The target is a TetR family transcriptional regulator.

Target sequence: MVKDKNDVADKQSRILQAARAEFAEKGFDGARVDSIAERAQANKQLIYYYFVNKDQLFTRVLEEAYRDKRQQEAALDLDRFPANEAILQLVDFTWHYYLKNPEFIRLLNSENQLKARHLQGLDSPVELNRSWIDITQGLLERGWRENNVRRNIAAMQLNITISALGFFYLINQSTLSIIYQTDLGEQSALDEHLRVMKECVAAWIRP

Starting minibinder sequence: GNKERVLALIRLYKERVTKGEYTNEEVGNVLRQAEAVLGPEVAVDIEIIHEEFDDVDTEEQAKAMFLKILSFIEEELEAL

This is the structural model for those sequences.
């Protein structure tokens, strides 16, 4: 009955979760604030108060999605592994993150179709990725010192490649399943693709 | 100062809401400016008033809700 600031934070979080689902399902243009309000069991006017408008709400959803991924990456205990093995832990993490967060893939796909309009509006969009770049650069440099990772791999290209190997499979899963006449969403197929991802990266980074 | 500017804005929007000359985004912006002066805990009271108006489906329901919120904010600013 009595409402306090924890209850307000709960409502904002529920609106963000509802917005994430709506935007991931319908894309930015197809998503409706009315539908977000209904999903969140919240007054539409309250959404405008908390989040300004649809564009800002989408931007906030994107920022939260990147922040979540960066926080989980930062929690990885990579110093316990040789550098080459630590890089394979990043492959494993990236794959499982995508599997647990299918809306992330759909949000990124939607924003790319808009030519990154919302990320371009941020004051410093590079900050969404700084910790990831620092992690991978550090692993590459450590790998050179340990003699278990080759030189001449840019951190950016390592990051793009790891992401691409998982992202392509999952965003195209439905069409590839038809073309190859195989359910690529089945657990055994998912496990096999992770093994292939690790084999590709391991071969590429070998000194 | 900032209190006086926001108070004038609240009074302006009480008139604009009465006349139907507003958008949800405009009123949201006014309320955020009031929050900046009153402090973040006022958001609790703003949310409570929003929730008193279970479904705001008509313009008349939205006007009633917004006028109640704006009047509450006006009183809070005057008490500073």
């Amino acid at each position: 009955m009595v409402k306090d600031k924890n209850d307000v934070a709960d409502k904002q979080s529920r609106i963000l979760q509802a917005a994430r689902a709506e935007f991931a399902e319908k894309g930015f243009d197809g998503a409706r604030v009315d539908s977000i309000a209904e999903r969140a069991q919240a007054n539409k006017q309250l959404i405008y108060y908390y989040f300004v408008n649809k564009d800002q709400l989408f931007t906030r959803v994107l920022e939260e999605a990147y922040r979540d991924k960066r926080q989980q990456e930062a929690a990885l205990d990579l110093d316990r592994f040789p550098a080459n093995e630590a890089i394979l832990q990043l492959v494993d993490f990236t794959w499982h993150y995508y599997l647990k967060n299918p809306e992330f893939i759909r949000l990124l796909n939607s924003e790319n179709q808009l030519k990154a309009r919302h990320l371009q509006g941020l004051d410093s969009p590079v900050e969404l990725n700084r910790s990831w770049i620092d992690i991978t650069q550090g692993l590459l440099e450590r790998g050179w010192r340990e003699n278990n990772v080759r030189r001449n791999i840019a951190a950016m290209q390592l990051n793009i490649t790891i992401s691409a190997l998982g992202f392509f499979y999952l965003i195209n899963q439905s069409t590839l399943s038809i073309i190859y006449q195989t359910d690529l969403g089945e657990q055994s197929a998912l496990d096999e693709h992770l093994r292939v991802m690790k084999e590709c990266v391991a071969a590429w980074i070998r000194p | 100062g900032n209190k006086e500017r926001v108070l004038a804005l609240i009074r302006l929007y009480k008139e604009r809401v009465t006349k139907g000359e507003y958008t949800n985004e405009e009123v949201g912006n006014v309320l955020r400016q009031a929050e900046a002066v009153l402090g973040p805990e006022v958001a609790v009271d703003i949310e409570i008033i929003h929730e008193e108006f279970d479904d705001v489906d008509t313009e008349e329901q939205a006007k009633a809700m917004f006028l109640k919120i704006l009047s509450f904010i006006e009183e809070e600013l005057e008490a500073l």

All structures and outcomes described here are computed predictions, and none has been tested experimentally.

The first candidate carries E51D+V56S. In the starting binder, E51 on helix 3 forms salt bridges with target K3 and K11, while the loop residue V56 only grazes target N43 and Q45. With these substitutions introduced, predicted affinity holds about steady. D51 keeps the salt bridges, and S56 makes no lasting contact. A shorter acidic side chain apparently serves the lysines about as well. The starting design is retained.

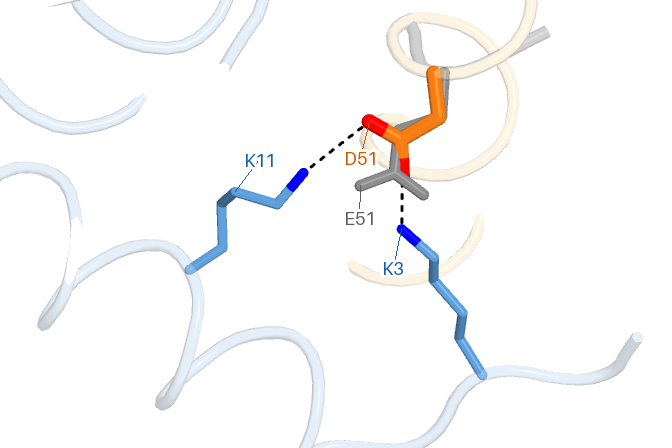
Binder substitution E51D, with the old side chain in gray, the new one in orange, and target K3 and K11 in blue. In every panel, a dashed line is a polar contact in that particular model; the text goes by what most predictions agree on, which may be fewer bonds.

D54Y+I73L changes a loop residue and a helix 4 residue, neither in steady contact with the target. This binder is predicted to grip the target better and becomes the best design so far. Y54 now rests against target Q41, L73 stays out of contact, and binder A43 loses its contact with target Y49. The large aromatic ring plausibly extends the interface, although the two substitutions are not tested separately.

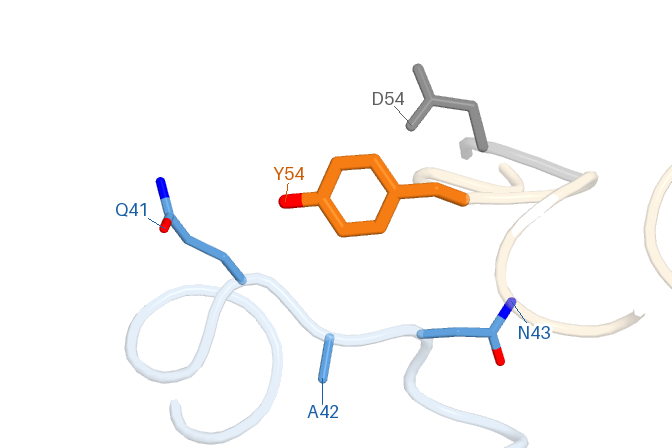
Binder substitution D54Y beside target Q41, A42 and N43.

The next candidate, E35K+F66L, replaces a helix 2 glutamate that hydrogen bonds to target Y49 and a helix 4 phenylalanine that lies against target Q45. It is predicted to bind far more weakly than the best design so far and is dropped. No reliable bound arrangement emerges, so its contacts cannot be read. Lysine cannot accept a hydrogen bond from a tyrosine hydroxyl as glutamate can, which may matter, but a contribution from F66L is not excluded.

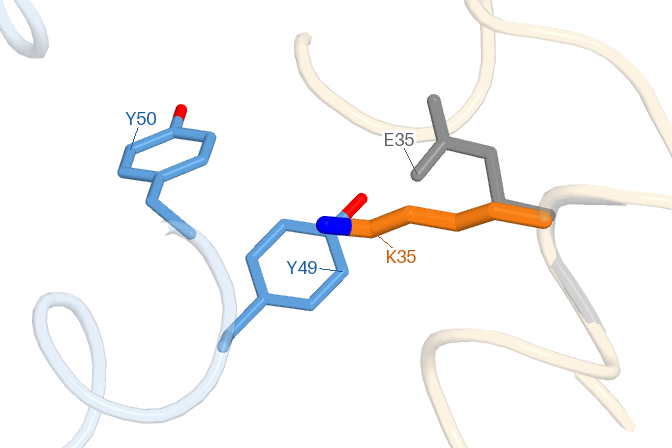
Binder substitution E35K, overlaid on the earlier design's pose, with target Y49 and Y50.

I46V shortens a helix 3 side chain that sits against target Y49. The computed result is a large loss in binding relative to the best design so far, and I46 stays. The candidate cannot be placed on the target with confidence. Valine is just one carbon smaller than isoleucine, so the result suggests that a close fit against the tyrosine matters in this design.

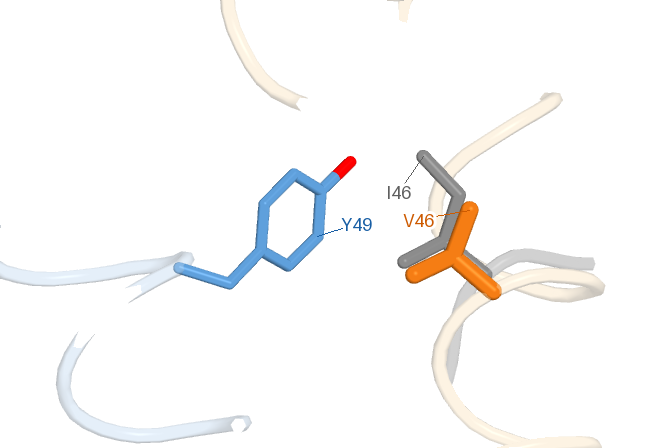
Binder substitution I46V next to target Y49.

E35H+V44K alters the hydrogen bond partner of target Y49 and a helix 3 valine that touches target K3, D4 and V8. With the pair introduced, predicted affinity falls sharply, and neither is kept. H35 still hydrogen bonds to target Y49, but binder K44 only brushes target D4, K5 and V8. Binder E47 and I48 also lose their hold on target K3. A positive charge may be poorly suited to this lysine-rich stretch of the target, though H35 could share the responsibility.

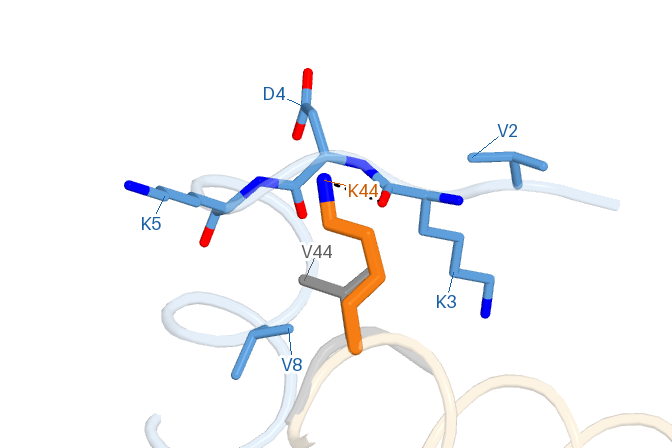
Binder substitution V44K with target V2, K3, D4, K5 and V8.

N24E+V44E places acids at that same valine and at N24 on helix 2, which contacts target Q45 and Y48. This binder is expected to grip the target worse and is set aside. E24 keeps those contacts and adds a salt bridge to target K44. Binder E44 touches only target K3, while binder E47 loses its salt bridge to target K3 and its contact with target L46. The disturbance along helix 3 seems to outweigh any benefit from the new charge pair.

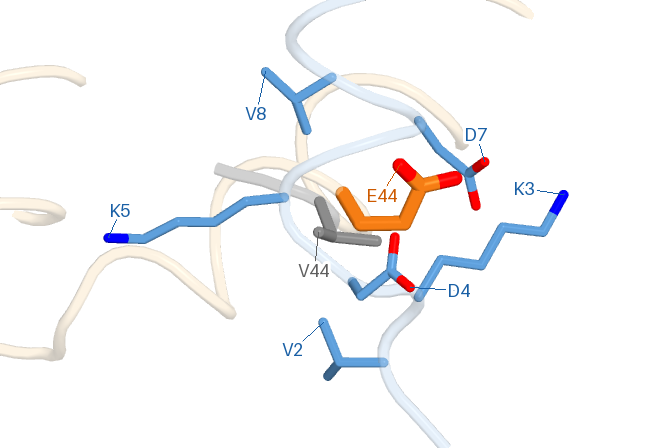
Binder substitution V44E with target V2 through K5, D7 and V8.

The candidate E47L replaces a helix 3 glutamate that forms a salt bridge with target K3, hydrogen bonds to target Y50, and lies against target V8, K11 and L46. It is predicted to bind far more strongly and becomes the best design so far. L47 gives up the polar bonds and nestles among target D7, V8, K11 and L46. Nearby, binder V44 shifts from target V8 to K5 and binder V56 settles against target N43, while binder N24 and H50 lose packing with target Q45 and N43, respectively. The site is probably mostly nonpolar, lined by valine, leucine and the hydrocarbon stem of lysine. Leucine can fill it without the cost of stripping water from a charged group.

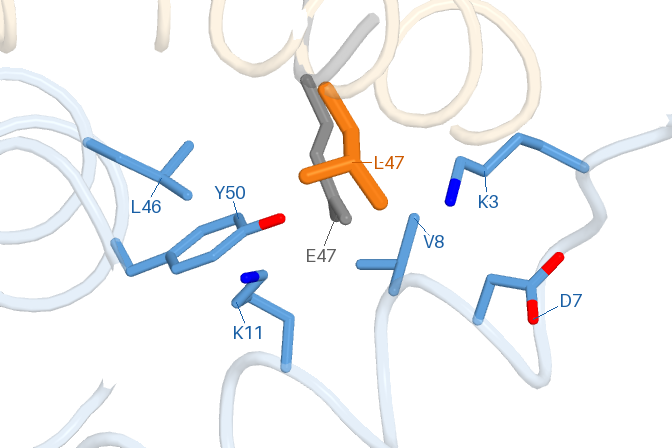
Binder substitution E47L among target K3, D7, V8, K11, L46 and Y50.

V44M+I46V changes two helix 3 residues, the first touching target K3, D4 and K5 and the second target Y49. The modelled result is a loss in binding, so the best design so far stands. V46 still reaches target Y49 and M44 meets target D4 and K5, but binder positions 44, 48 and 51 all let go of target K3. Given the earlier result for I46V alone, the shortened side chain is a likely contributor, and the effect of methionine is unresolved.

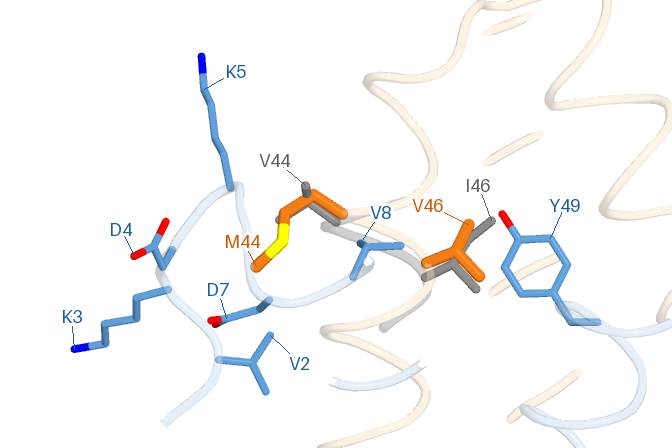
Binder substitutions V44M+I46V with target V2 through K5, D7, V8 and Y49.

V44N+H50V replaces the same valine along with H50 on helix 3, which makes a backbone hydrogen bond with target N43 and rests on target Q45 and L46. With these substitutions, predicted affinity drops steeply, and the candidate is discarded. The complex is too uncertain to assign contacts. A more polar residue at 44 and a smaller one at 50 could each weaken packing.

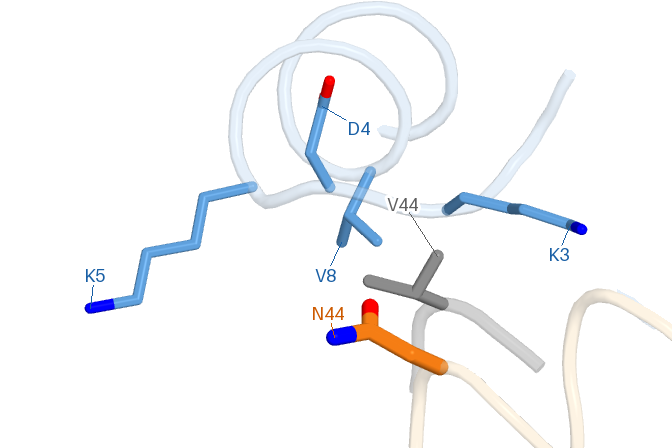
Binder substitution V44N with target K3, D4, K5 and V8.

M65N changes a helix 4 methionine that leans on target Q45. This binder is predicted to grip the target about the same, and M65 is retained. N65 hydrogen bonds to target Q45, and binder A62 gains a backbone hydrogen bond with that glutamine. Meanwhile, binder L47 parts from target L46 and binder E51 from target K3. The gains and losses appear to cancel.

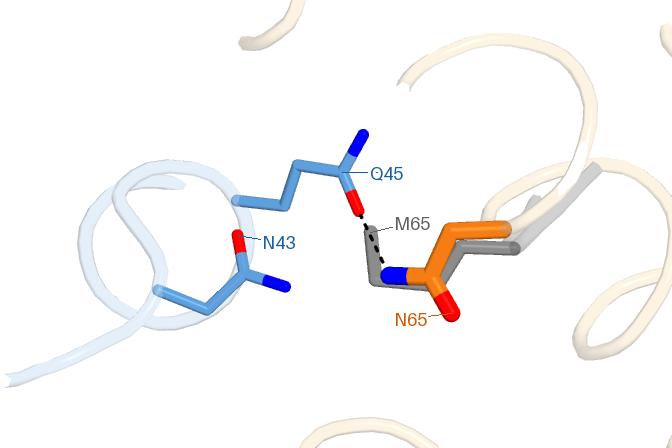
Binder substitution M65N near target N43 and Q45.

The candidate N24I+L47V alters the asparagine beside target Y48 and the leucine set among target D7, V8, K11 and L46. It is expected to bind far more weakly than the best design so far and is not kept. I24 touches target K44, Q45 and Y48. V47 keeps target V8 and L46 and gains V2, but no longer reaches D7 or K11, and its helix 3 neighbors release target K3. Valine probably underfills the site that leucine occupies, although I24 may also contribute.

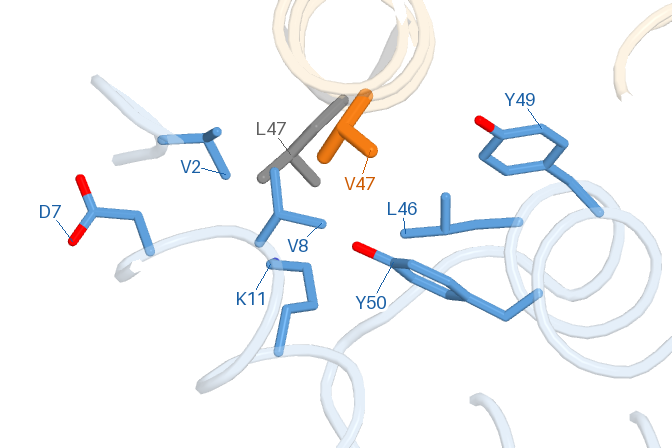
Binder substitution L47V among target V2, D7, V8, K11, L46, Y49 and Y50.

E35I+V44D replaces the glutamate bonded to target Y49 and the valine against target K3, D4 and K5. The predicted result is a large loss in binding, and both original residues stay. No dependable placement on the target is found. The isoleucine side chain cannot hydrogen bond, and aspartate would bring a negative charge near target D4, so either could be responsible.

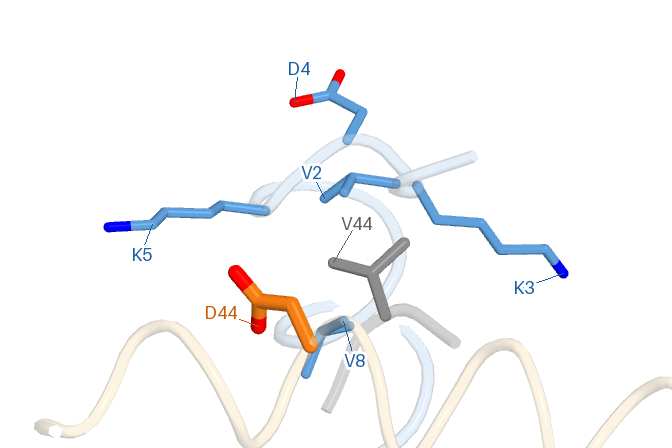
Binder substitution V44D with target V2, K3, D4, K5 and V8.

N24L+M65H changes residues that contact target Y48 and Q45, respectively. With the pair introduced, computed affinity falls, leaving the best design so far unchanged. L24 touches target K44 and Y48, whereas H65 leaves target Q45 and only skims N43. The backbone hydrogen bond with target N43 passes from binder H50 to F53, and binder L47 loses target L46. Poorer coverage of target Q45 may play a part, but the contacts single out no cause.

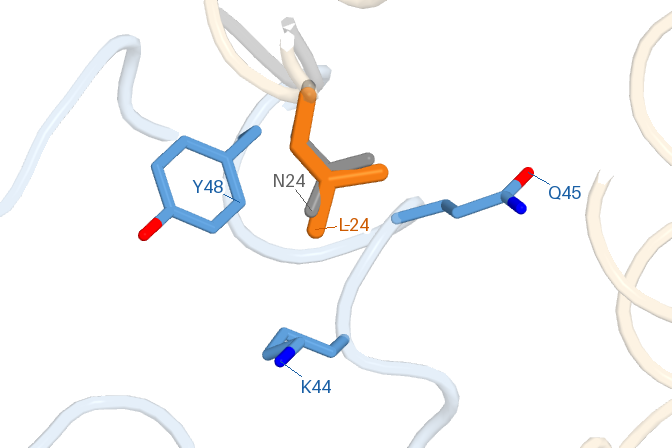
Binder substitution N24L beside target K44, Q45 and Y48.

L31V shortens a helix 2 leucine that presses against target Y49. This binder is predicted to grip the target worse, so L31 stays. V31 still touches the tyrosine, while binder E51 loses its salt bridge to target K3. Valine has less reach and is less favorable in a helix than leucine, so the remaining contact is plausibly less snug.

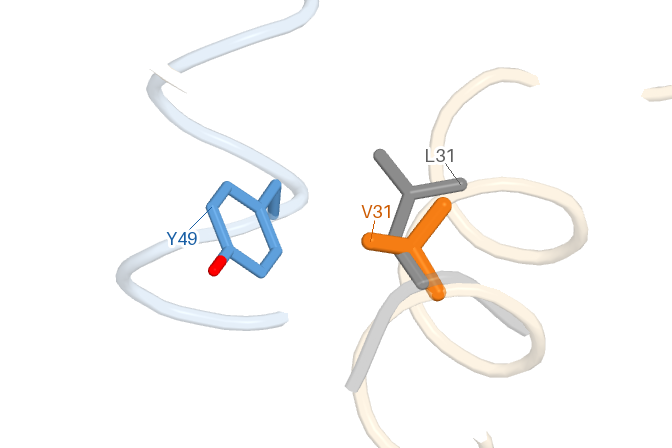
Binder substitution L31V next to target Y49.

The candidate D55P+F66N changes a loop aspartate with no steady target contact and the phenylalanine against target Q45. It is predicted to bind more strongly and becomes the best design so far. P55 and N66 make only glancing contact with target N43 and Q45, respectively. However, binder N24 and V27 now close on target Q45 and binder L47 reaches target V2, while binder V44, I48 and E51 release target K3. The benefit may be indirect, with proline stiffening the loop or the smaller N66 making room for helix 2, and neither substitution can be credited alone.

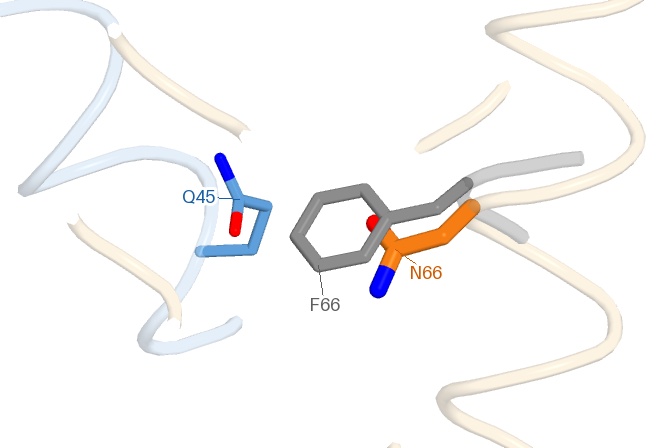
Binder substitution F66N beside target Q45.

H50F+N66Y replaces the histidine that hydrogen bonds to target N43 and rests on target Q45 and L46, together with the asparagine at the edge of target Q45. Predicted binding is roughly at parity with the best design so far, which is retained. F50 keeps the backbone hydrogen bond and the packing, and adds target Y49. Y66 meets target Q45, but binder N24 and V27 withdraw from it, and binder L47 loses target D7. The added aromatic contact seems to offset these losses and that of the histidine's other hydrogen bond.

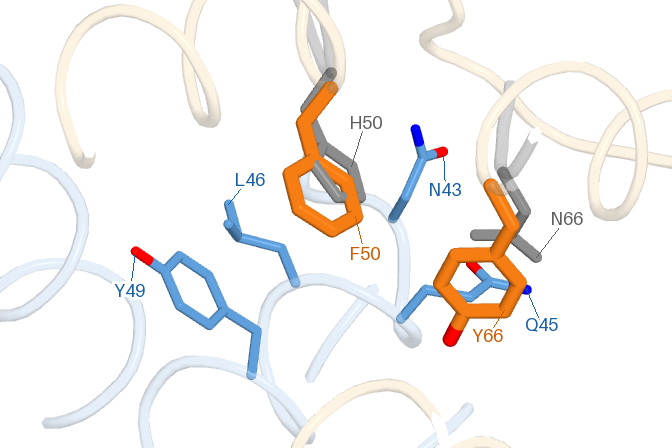
Binder substitutions H50F+N66Y with target N43, Q45, L46 and Y49.

V44L+I48E changes the valine touching target D4 and K5 and a helix 3 isoleucine touching target V2. With both introduced, predicted affinity is about unchanged, and neither is carried forward. L44 spreads across target V2, D4, K5 and V8, while E48 scarcely reaches target M1. Binder H50 loses a hydrogen bond to target N43, and binder E51 leaves target V2. Broader nonpolar contact at 44 may compensate for what is lost.

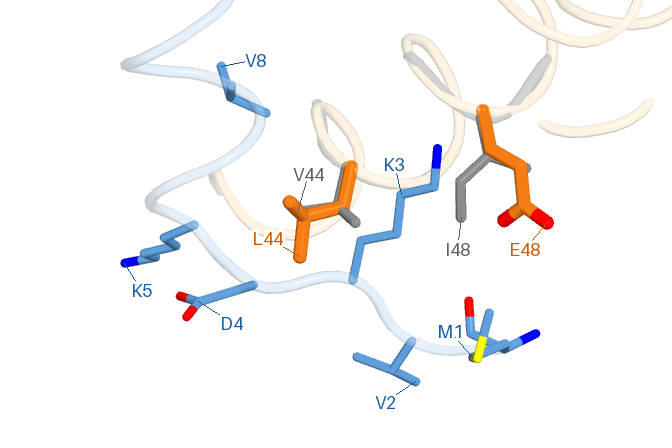
Binder substitutions V44L+I48E with target M1 through K5 and V8.

The best design overall carries E47L+D54Y+D55P+F66N+I73L. Its interface is modelled with confidence, and it is predicted to bind far more strongly than the start.

Final sequence: GNKERVLALIRLYKERVTKGEYTNEEVGNVLRQAEAVLGPEVAVDILIIHEEFYPVDTEEQAKAMNLKILSFLEEELEAL

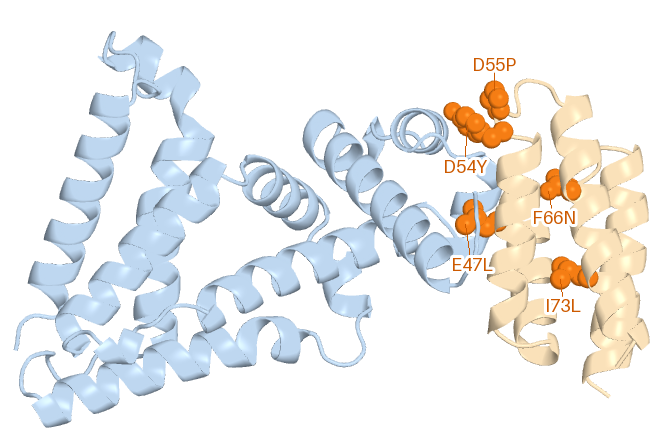
The final complex, with the target in pale blue, the binder in pale orange, and side chains that differ from the start as orange spheres.

The predictions favor a binder whose helices 2 and 3 fit closely around two largely nonpolar features of the target. The site formed by target V8, K11 and L46 prefers leucine at binder position 47 by a wide margin over glutamate, and apparently over valine. Target Y49 is best served by binder L31 and I46, since valine at either position weakens predicted binding. Binder R32 and E35 add hydrogen bonds to the same tyrosine. Every candidate lacking E35 fares far worse, although each carries a second substitution. At binder position 44, valine or leucine appears suitable, while candidates with a charged residue, asparagine or methionine all rank lower, again always alongside another change.

Around target Q41 to Q45, the predictions allow more variety. They favor binder Y54 and the P55 and N66 pair, with Y54 tested only alongside L73. Binder position 50 accepts histidine or, together with Y66, phenylalanine, and position 65 accepts methionine or asparagine. Binder N24 is best left in place, as no candidate replacing it comes out ahead. Salt bridges are a poor guide by themselves, because the best design has none to target K3. The main things to avoid are shortened side chains at binder positions 31, 46 and 47, charge at 47 and probably at 44, and the loss of glutamate at 35.